Side-chain replacements in a minibinder against an Mrr-like domain protein

The starting design is a helical minibinder of 91 residues, modelled with its first helix lying along a Bacteroidota protein that contains a restriction system Mrr-like N-terminal domain. All structures and outcomes here come from structure prediction, and real binding may differ.

Target (possibly one domain of the protein): MPEKAPAVIKGGFRKRSLPMSVDYRPMYKIGLVTLILDMVSSGGKSSLNKLHFFVWSLKSAKNREYIKQIIDSNRTEDIVSWGVEPALNKALLLGVAEGLFQLQNGKYALTQRGKQFAGTIQQDKTLFAPEKQFLAAIGKRTVTEKFMSDLTQKISS

Starting design: HEEEEFTEEELEELENYIRFLEQKGQMLKGYIEKKERELIEEEGMSEEEAKERVAEEMRRQGVDIEEEIEEIAEEYAEMSEILEEYLERRR

The predicted pose of the binder on its target:
């Protein structure tokens, strides 16, 4: 786990060093989804499969390293994003309810307000720094929806 | 259980999540069966040996197979029930 939980506090909120003991995982995951939609989603849209893929990859440096190996080698048989992420589903529901995300034809996209939120996250150099670095290295053209679909088909076959 | 109505977008989210859960379960079961079959047919393992070997590999990757299958099935059943109740109440 990171030493310090990310603080998604902007505008009139104070910056704090206090550990966040309440379940801030929905806000943390909202931040991750925002970044995924902003940085690695061509056309600004991402399927639920792709969101789970990246959220899993961002859980640890070990996961990020493993996913990079799969992408570089195109070795789909070793993909391990099998887990169910109810917390991510709850974060997506909250993000839609807060007007940050929208769902259309099975894909999530940032709203205008979501794009502003992404800009706020990007401006803070310390917020989600390892995650931003990883996502920037991947870019929008590596893990496409076709890549995800092909990956799913190969594993299920 | 409530008399709340889903917005059109919330309903689409629920349907999308249910499809995702179904696909995830099918992928997990298919992957396990494929790996076990490879060990049996290509390396001559017994079914019990192959099952344990695949389970160990998945645990190294942070996945307890039995827990994941059960969790996926439980979540799928819960979400499907919510959707069915809503659709029946709509008409």
């Amino acid at each position: 786990m990171p030493e310090k939980a990310p603080a998604v506090i902007k505008g009139g909120f104070r910056k704090r060093s206090l550990p966040m003991s309440v379940d801030y995982r929905p806000m943390y995951k909202i931040g991750l989804v925002t970044l995924i939609l902003d940085m690695v989603s061509s056309g600004g849209k991402s399927s639920l499969n792709k969101l789970h893929f990246f959220v899993w990859s961002l859980k640890s440096a070990k996961n990020r390293e493993y996913i990079k190996q799969i992408i570089d080698s195109n070795r789909t048989e070793d993909i391990v994003s099998w887990g169910v992420e109810p917390a991510l589903n709850k974060a997506l529901l909250l993000g839609v309810a807060e007007g940050l995300f929208q769902l259309q034809n099975g894909k999530y996209a940032l709203t205008q307000r979501g794009k502003q939120f992404a800009g706020t996250i990007q401006q803070d150099k310390t917020l989600f720094a390892p995650e931003k670095q990883f996502l920037a290295a991947i870019g929008k053209r590596t893990v496409t929806e076709k890549f995800m679909s092909d990956l799913t088909q190969k594993i299920s076959s | 259980h409530e008399e709340e109505e889903f917005t059109e977008e919330e309903l689409e989210e629920l349907e999308n999540y249910i499809r995702f859960l179904e696909q995830k379960g099918q992928m997990l079961k298919g992957y396990i069966e494929k790996k076990e079959r490879e060990l049996i047919e290509e390396e001559g393992m017994s079914e019990e040996e192959a099952k344990e070997r695949v389970a160990e590999e998945m645990r190294r990757q942070g996945v307890d197979i039995e827990e994941e299958i059960e969790e996926i099935a439980e979540e799928y059943a819960e979400m499907s029930e919510i959707l069915e109740e809503y659709l029946e109440r709509r008409r």

Near the beginning of that helix, binder E9, E12 and E13 gather around target L103. In the middle, binder Y17 and F20 share target L48, and farther along, binder K24 and M27 rest on target W82. Each round alters the parent sequence, meaning the best design so far, and is compared with it. Replacements are always in the binder.

Round 1 makes N16D in helix 1, where the asparagine lies against target G106. The modelled interaction gets weaker, and N16 stays. The variant has no reliable placement on the target. Aspartate is about the same size as asparagine, so its negative charge may be what this spot tolerates poorly.

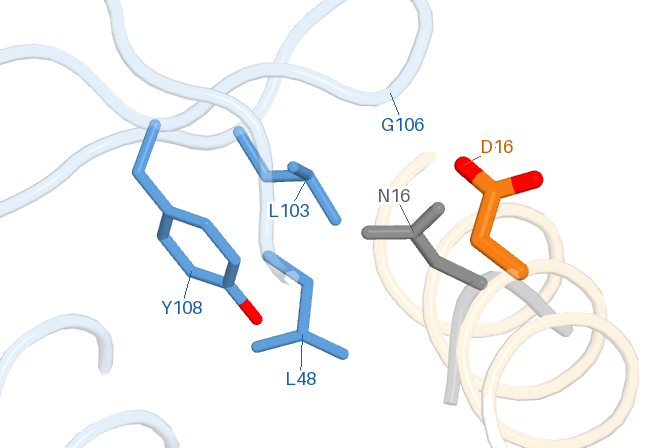
N16D overlaid on the parent's pose near target L48, L103, G106 and Y108, with the old side chain gray, the new one orange and target residues blue. In every panel, a dashed line is a polar contact in that particular model; only those that persist from model to model count as bonds in the text.

In round 2, F20L changes the helix 1 ring that rests on target L48, N49 and H52. This makes the modelled interaction much weaker, and the parent is kept. No dependable pose emerges. Leucine is also hydrophobic, but probably cannot cover this patch as a flat aromatic ring does.

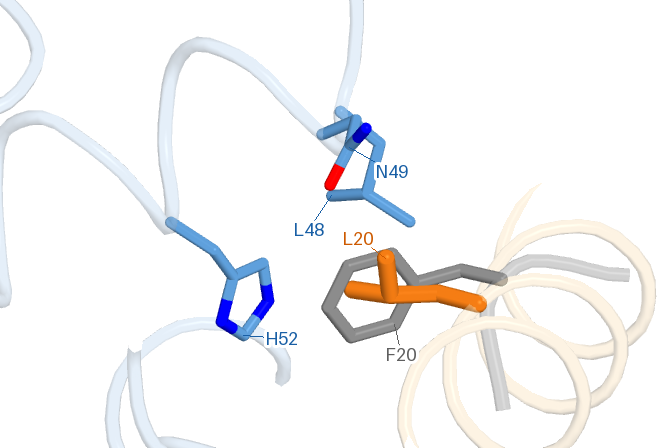
F20L beside target L48, N49 and H52.

Round 3 tests L28N, at a helix 1 position with no consistent target contact. The modelled interaction gets stronger, and the variant becomes the parent sequence. N28 now lies against target W82, although binder E9 and E12 lose hydrogen bonds to the target backbone. A small polar side chain may suit the exposed backbone of the W82 loop better than leucine.

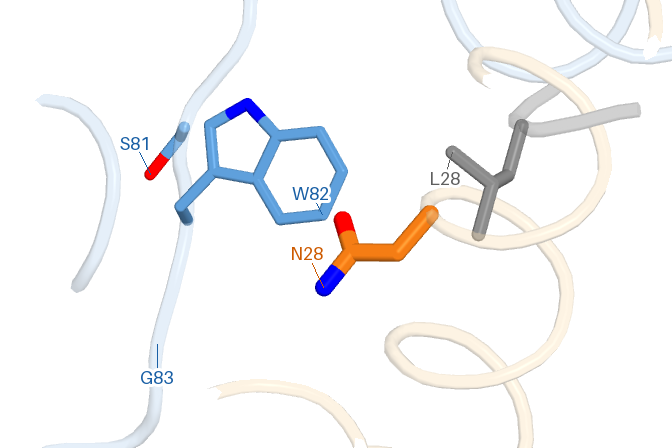
L28N with target S81, W82 and G83.

Binder E78, in helix 3, only grazes target K10, and round 4 makes E78M. The modelled interaction is essentially unchanged, so E78 remains. Methionine finds no lasting partner, which suggests a peripheral position. A hydrogen bond appears between binder N28 and the backbone of target W82, with no evident benefit.

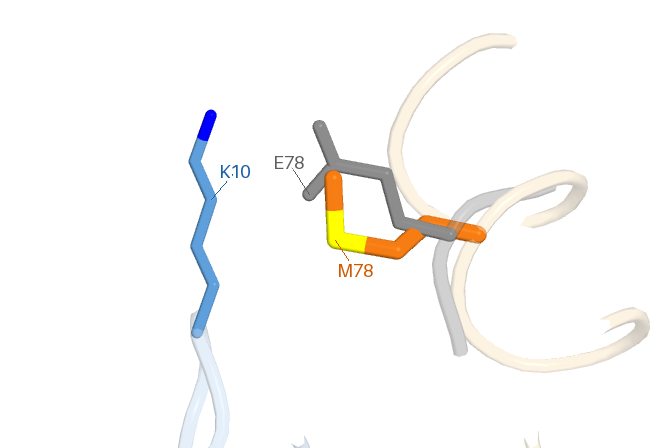
E78M and target K10.

Round 5 introduces E12I in helix 1, where the glutamate leans on target L103. A much weaker modelled interaction results, and the replacement is dropped. The binder cannot be placed with confidence. Isoleucine might seem a natural neighbour for leucine, but it cannot form the hydrogen bonds that E12 makes to the backbone of target N105 and G106 in the starting design.

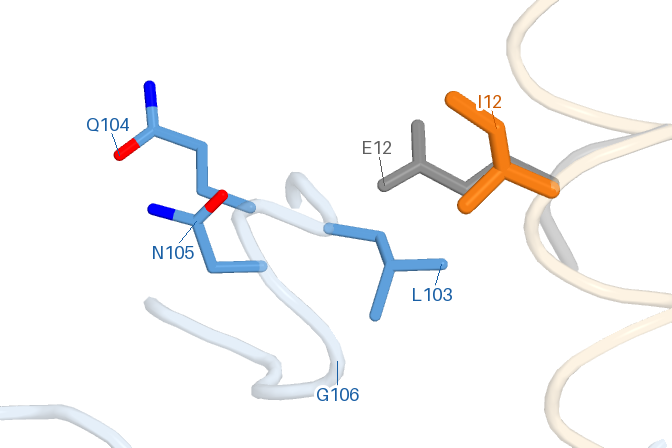
E12I superimposed on the parent's pose, with target L103, Q104, N105 and G106.

Round 6 applies V63W to a loop residue that touches target W82. The modelled interaction weakens sharply, and valine is retained. No convincing pose is found, perhaps because the bulky indole does not fit where the two loops meet.

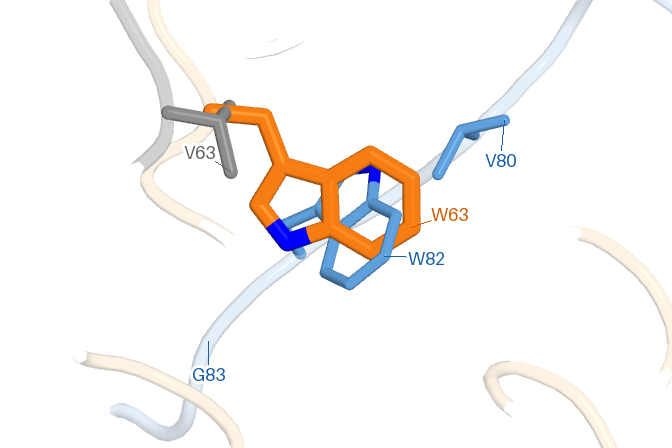
V63W overlaid on the parent's pose near target V80, W82 and G83.

Round 7 combines F20W+I82V. Binder F20 sits on target L48, N49 and H52, while I82 in helix 3 brushes target V8 and K10. The modelled interaction gets far weaker, and neither replacement is kept. The pose becomes uncertain. Together with F20L, this hints at a site closely fitted to phenylalanine, although a contribution from I82V cannot be excluded.

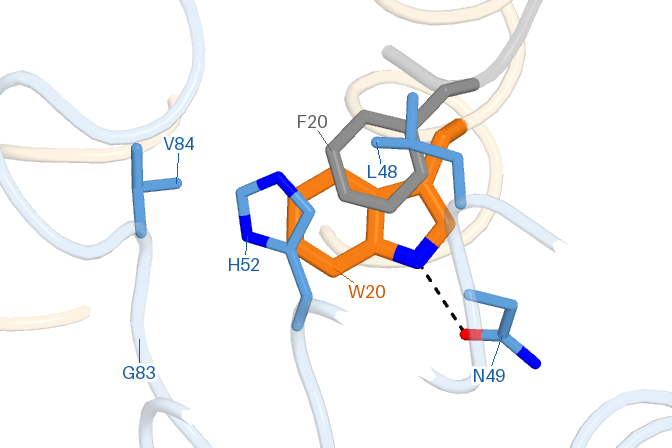
F20W among target L48, N49, H52, G83 and V84.

In round 8, K34L replaces a helix 1 lysine that hydrogen-bonds to the backbone of target K154. Here the modelled interaction gets much weaker, so K34 stays. The variant lacks a reliable pose. Lysine plausibly caps exposed carbonyls at the end of the target's last helix, which leucine cannot do.

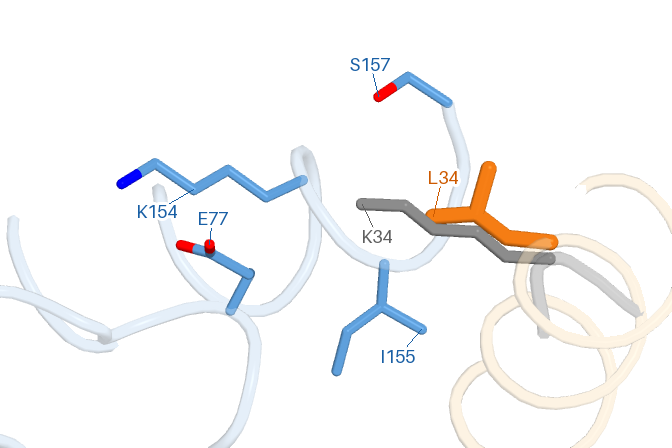
K34L superimposed on the parent's pose, with target E77, K154, I155 and S157.

Round 9 makes E71M in helix 3, where the glutamate makes only glancing contact with target V84. The modelled interaction strengthens, and M71 joins the parent sequence. Methionine settles on target V84 and P86, nonpolar residues that likely favor it over a carboxylate. Binder K24 also reaches V84 and bonds to the backbone of target W82, while binder L21 leaves V84 and E9 regains its bond to target L103.

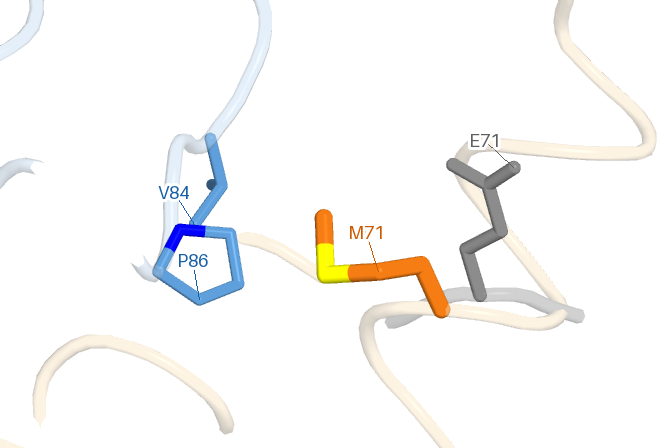
E71M next to target V84 and P86.

One turn earlier in helix 3, binder E68 lies on target G83 and hydrogen-bonds to the backbone of V84. Round 10 tries E68Q. The modelled interaction gets stronger, and the replacement is carried forward. Glutamine keeps the same contacts and binder V63 loses touch with target V80, so contacts do not explain the gain. A neutral amide may be cheaper to bury than a charge.

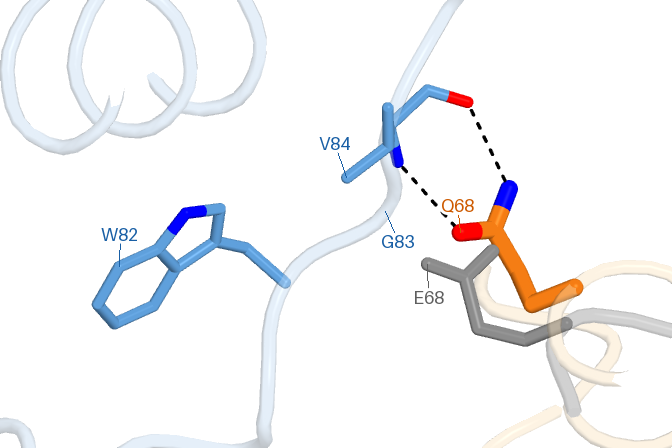
E68Q with target W82, G83 and V84.

Round 11 pairs Y17R+I82M. Binder Y17, in helix 1, rests on target L48 and N89, and I82 now touches target A7. The modelled interaction is far weaker, leaving the parent in place. No trustworthy pose is obtained. Arginine may be ill suited to the largely nonpolar surface around L48, but the two effects cannot be separated.

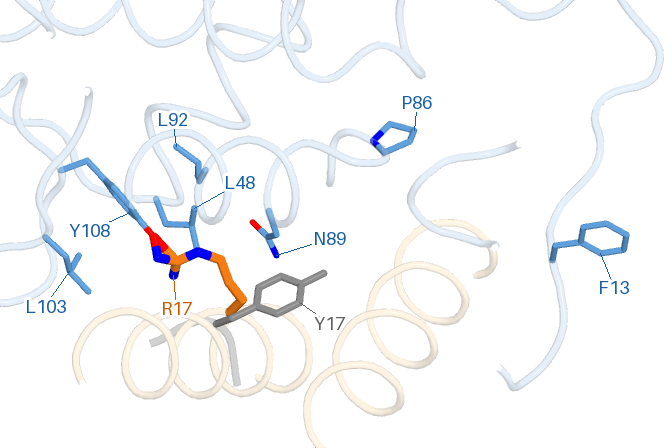
Y17R amid target F13, L48, P86, N89, L92, L103 and Y108.

Round 12 changes the same tyrosine alone, with Y17N, removing the ring from target L48 and N89. The modelled interaction gets much weaker, and Y17 is retained. Asparagine reaches N89 but not L48, and the binder shifts. Its E13 and L14 gain contacts with target L93, while its K24 loses hydrogen bonds to target S81 and W82. The short side chain probably leaves too much space unfilled.

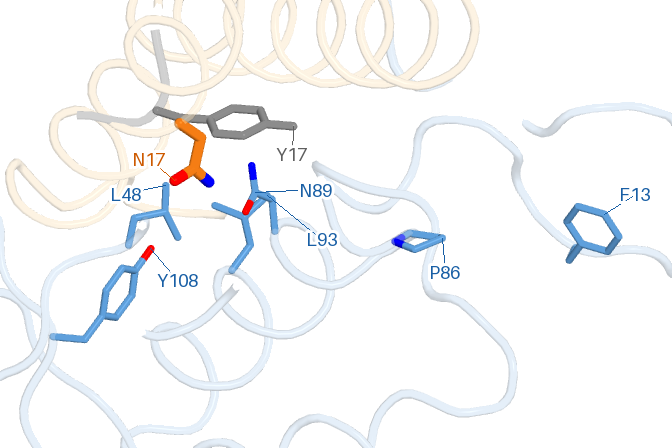
Y17N with target F13, L48, P86, N89, L93 and Y108.

Round 13 tests F6M in the binder's opening loop, where the ring contacts target A7 and V8. The modelled interaction holds roughly level, and the parent stands. Methionine makes no consistent contact, so this packing seems to matter little, though a new hydrogen bond from binder K35 to the backbone of target E77 could offset its loss.

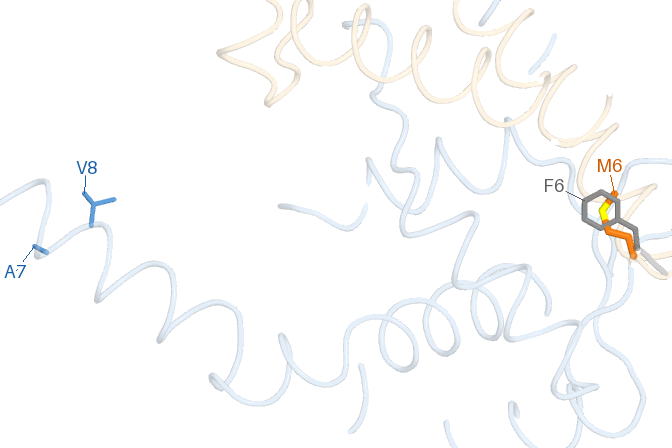
F6M near target A7 and V8.

In round 14, K34E reverses the charge of the lysine that bonds to the backbone of target K154 and now also touches S157. The modelled interaction weakens greatly, and the replacement is discarded. Glutamate hardly reaches K154 and the pose moves, although binder K35 gains a salt bridge to target D78. As with K34L, the likely loss is a positively charged donor for the target backbone.

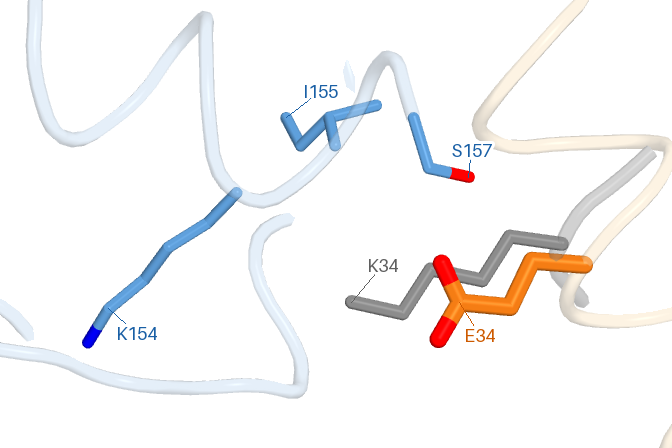
K34E beside target K154, I155 and S157.

Round 15 brings N16T+Q61Y. Binder N16 lies against target G106, and Q61 in helix 2 against target Y66 and V80. The modelled interaction gets stronger, and both enter the parent sequence. In a shifted pose, T16 meets target L48. Y61 keeps the glutamine's partners, adds target K62, and hydrogen-bonds through its backbone to target W56. Binder E12 regains its bond to target G106, but E13 loses one to target Y108, and binder R60 approaches the like-charged K62. Added nonpolar packing may explain the gain, which cannot be assigned to either replacement alone.

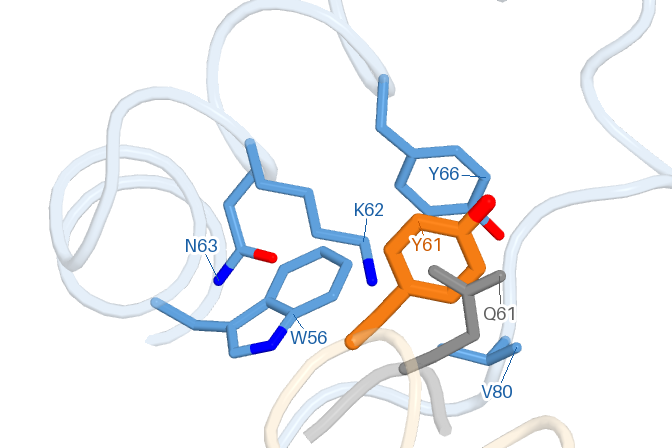
Q61Y among target W56, K62, N63, Y66 and V80.

Round 16 makes Y17F, removing only the hydroxyl from the ring on target L48 and N89. The modelled interaction gets much weaker, so tyrosine stays. Phenylalanine keeps both partners and adds target L92 and L93, but the binder moves, with its K24 and M27 losing contacts at target S81 and M27 also leaving W82. Y17 shows no hydrogen bond to the target, yet its full shape and polar tip may hold the helix in register.

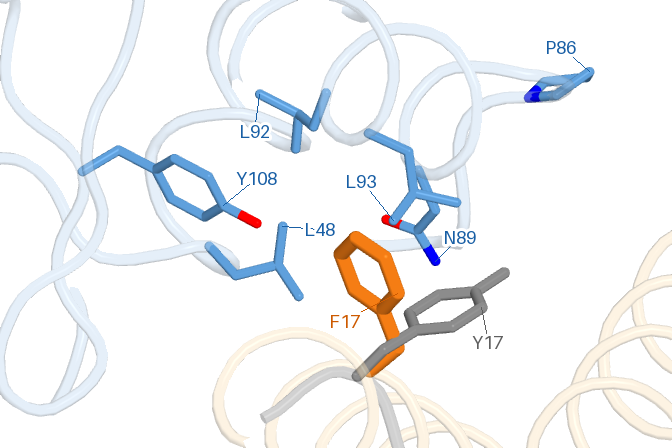
Y17F with target L48, P86, N89, L92, L93 and Y108.

Round 17 combines E9Y+Y31L, at opposite ends of helix 1. Binder E9 touches target V96 and bonds to the backbone of L103, while Y31 covers target V80, S81 and I155. The outcome is a far weaker modelled interaction, and neither is adopted. Y9 has no stable contact, L31 keeps V80 and I155 but loses S81, and binder K34 detaches from target K154 and S157. Both ends seem to loosen, though each replacement's share is unknown.

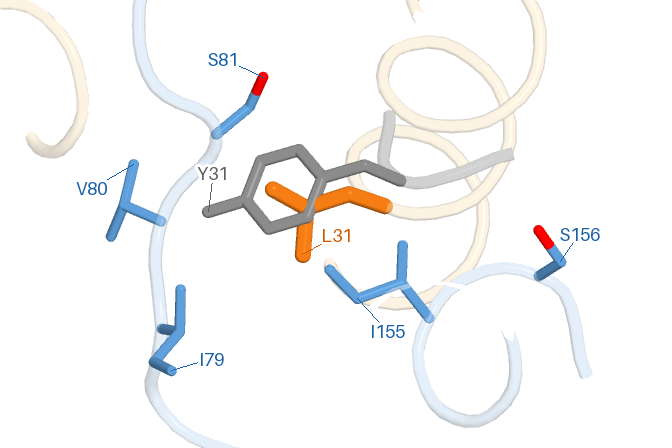
Y31L near target I79, V80, S81, I155 and S156.

The best design overall is the round 15 variant, carrying N16T+L28N+Q61Y+E68Q+E71M. Its interface is predicted with confidence, and its modelled interaction is much stronger than that of the starting design.

Final design: HEEEEFTEEELEELETYIRFLEQKGQMNKGYIEKKERELIEEEGMSEEEAKERVAEEMRRYGVDIEEQIEMIAEEYAEMSEILEEYLERRR

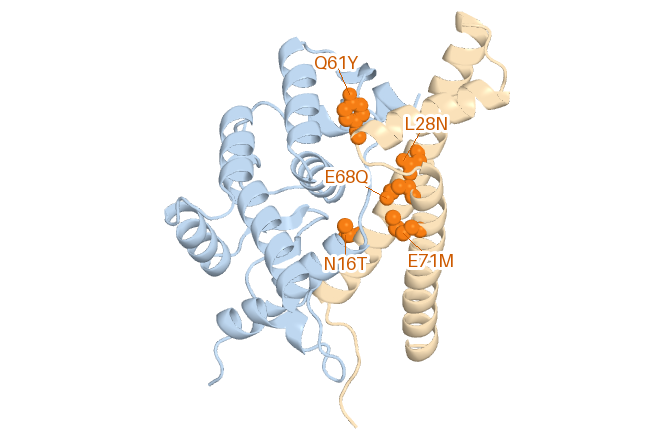
The final complex, with the target pale blue, the binder pale orange and side chains that differ from the start as orange spheres.

The predictions favor a long helix with specific aromatic residues at its centre: tyrosine at binder position 17 against target L48 and N89, and phenylalanine at 20 against L48, N49 and H52. Polar side chains appear to secure the ends, with binder E12, and possibly E9, bonding to the backbone of the target's L103–G106 segment, and binder K34 to that of K154 and S157.

Along the target's V80–P86 stretch, the predictions favor neutral amides at binder positions 28 and 68, a compact valine at 63 and methionine at 71, with K24, M27 and Y31 retained around them. Threonine at 16 and tyrosine at 61 are supported only as a pair, while positions 6 and 78 seem tolerant. The predictions argue against acidic residues at 16 or 34, aliphatic ones at 12 or 34, tryptophan at 63, and even conservative replacements at 17 or 20.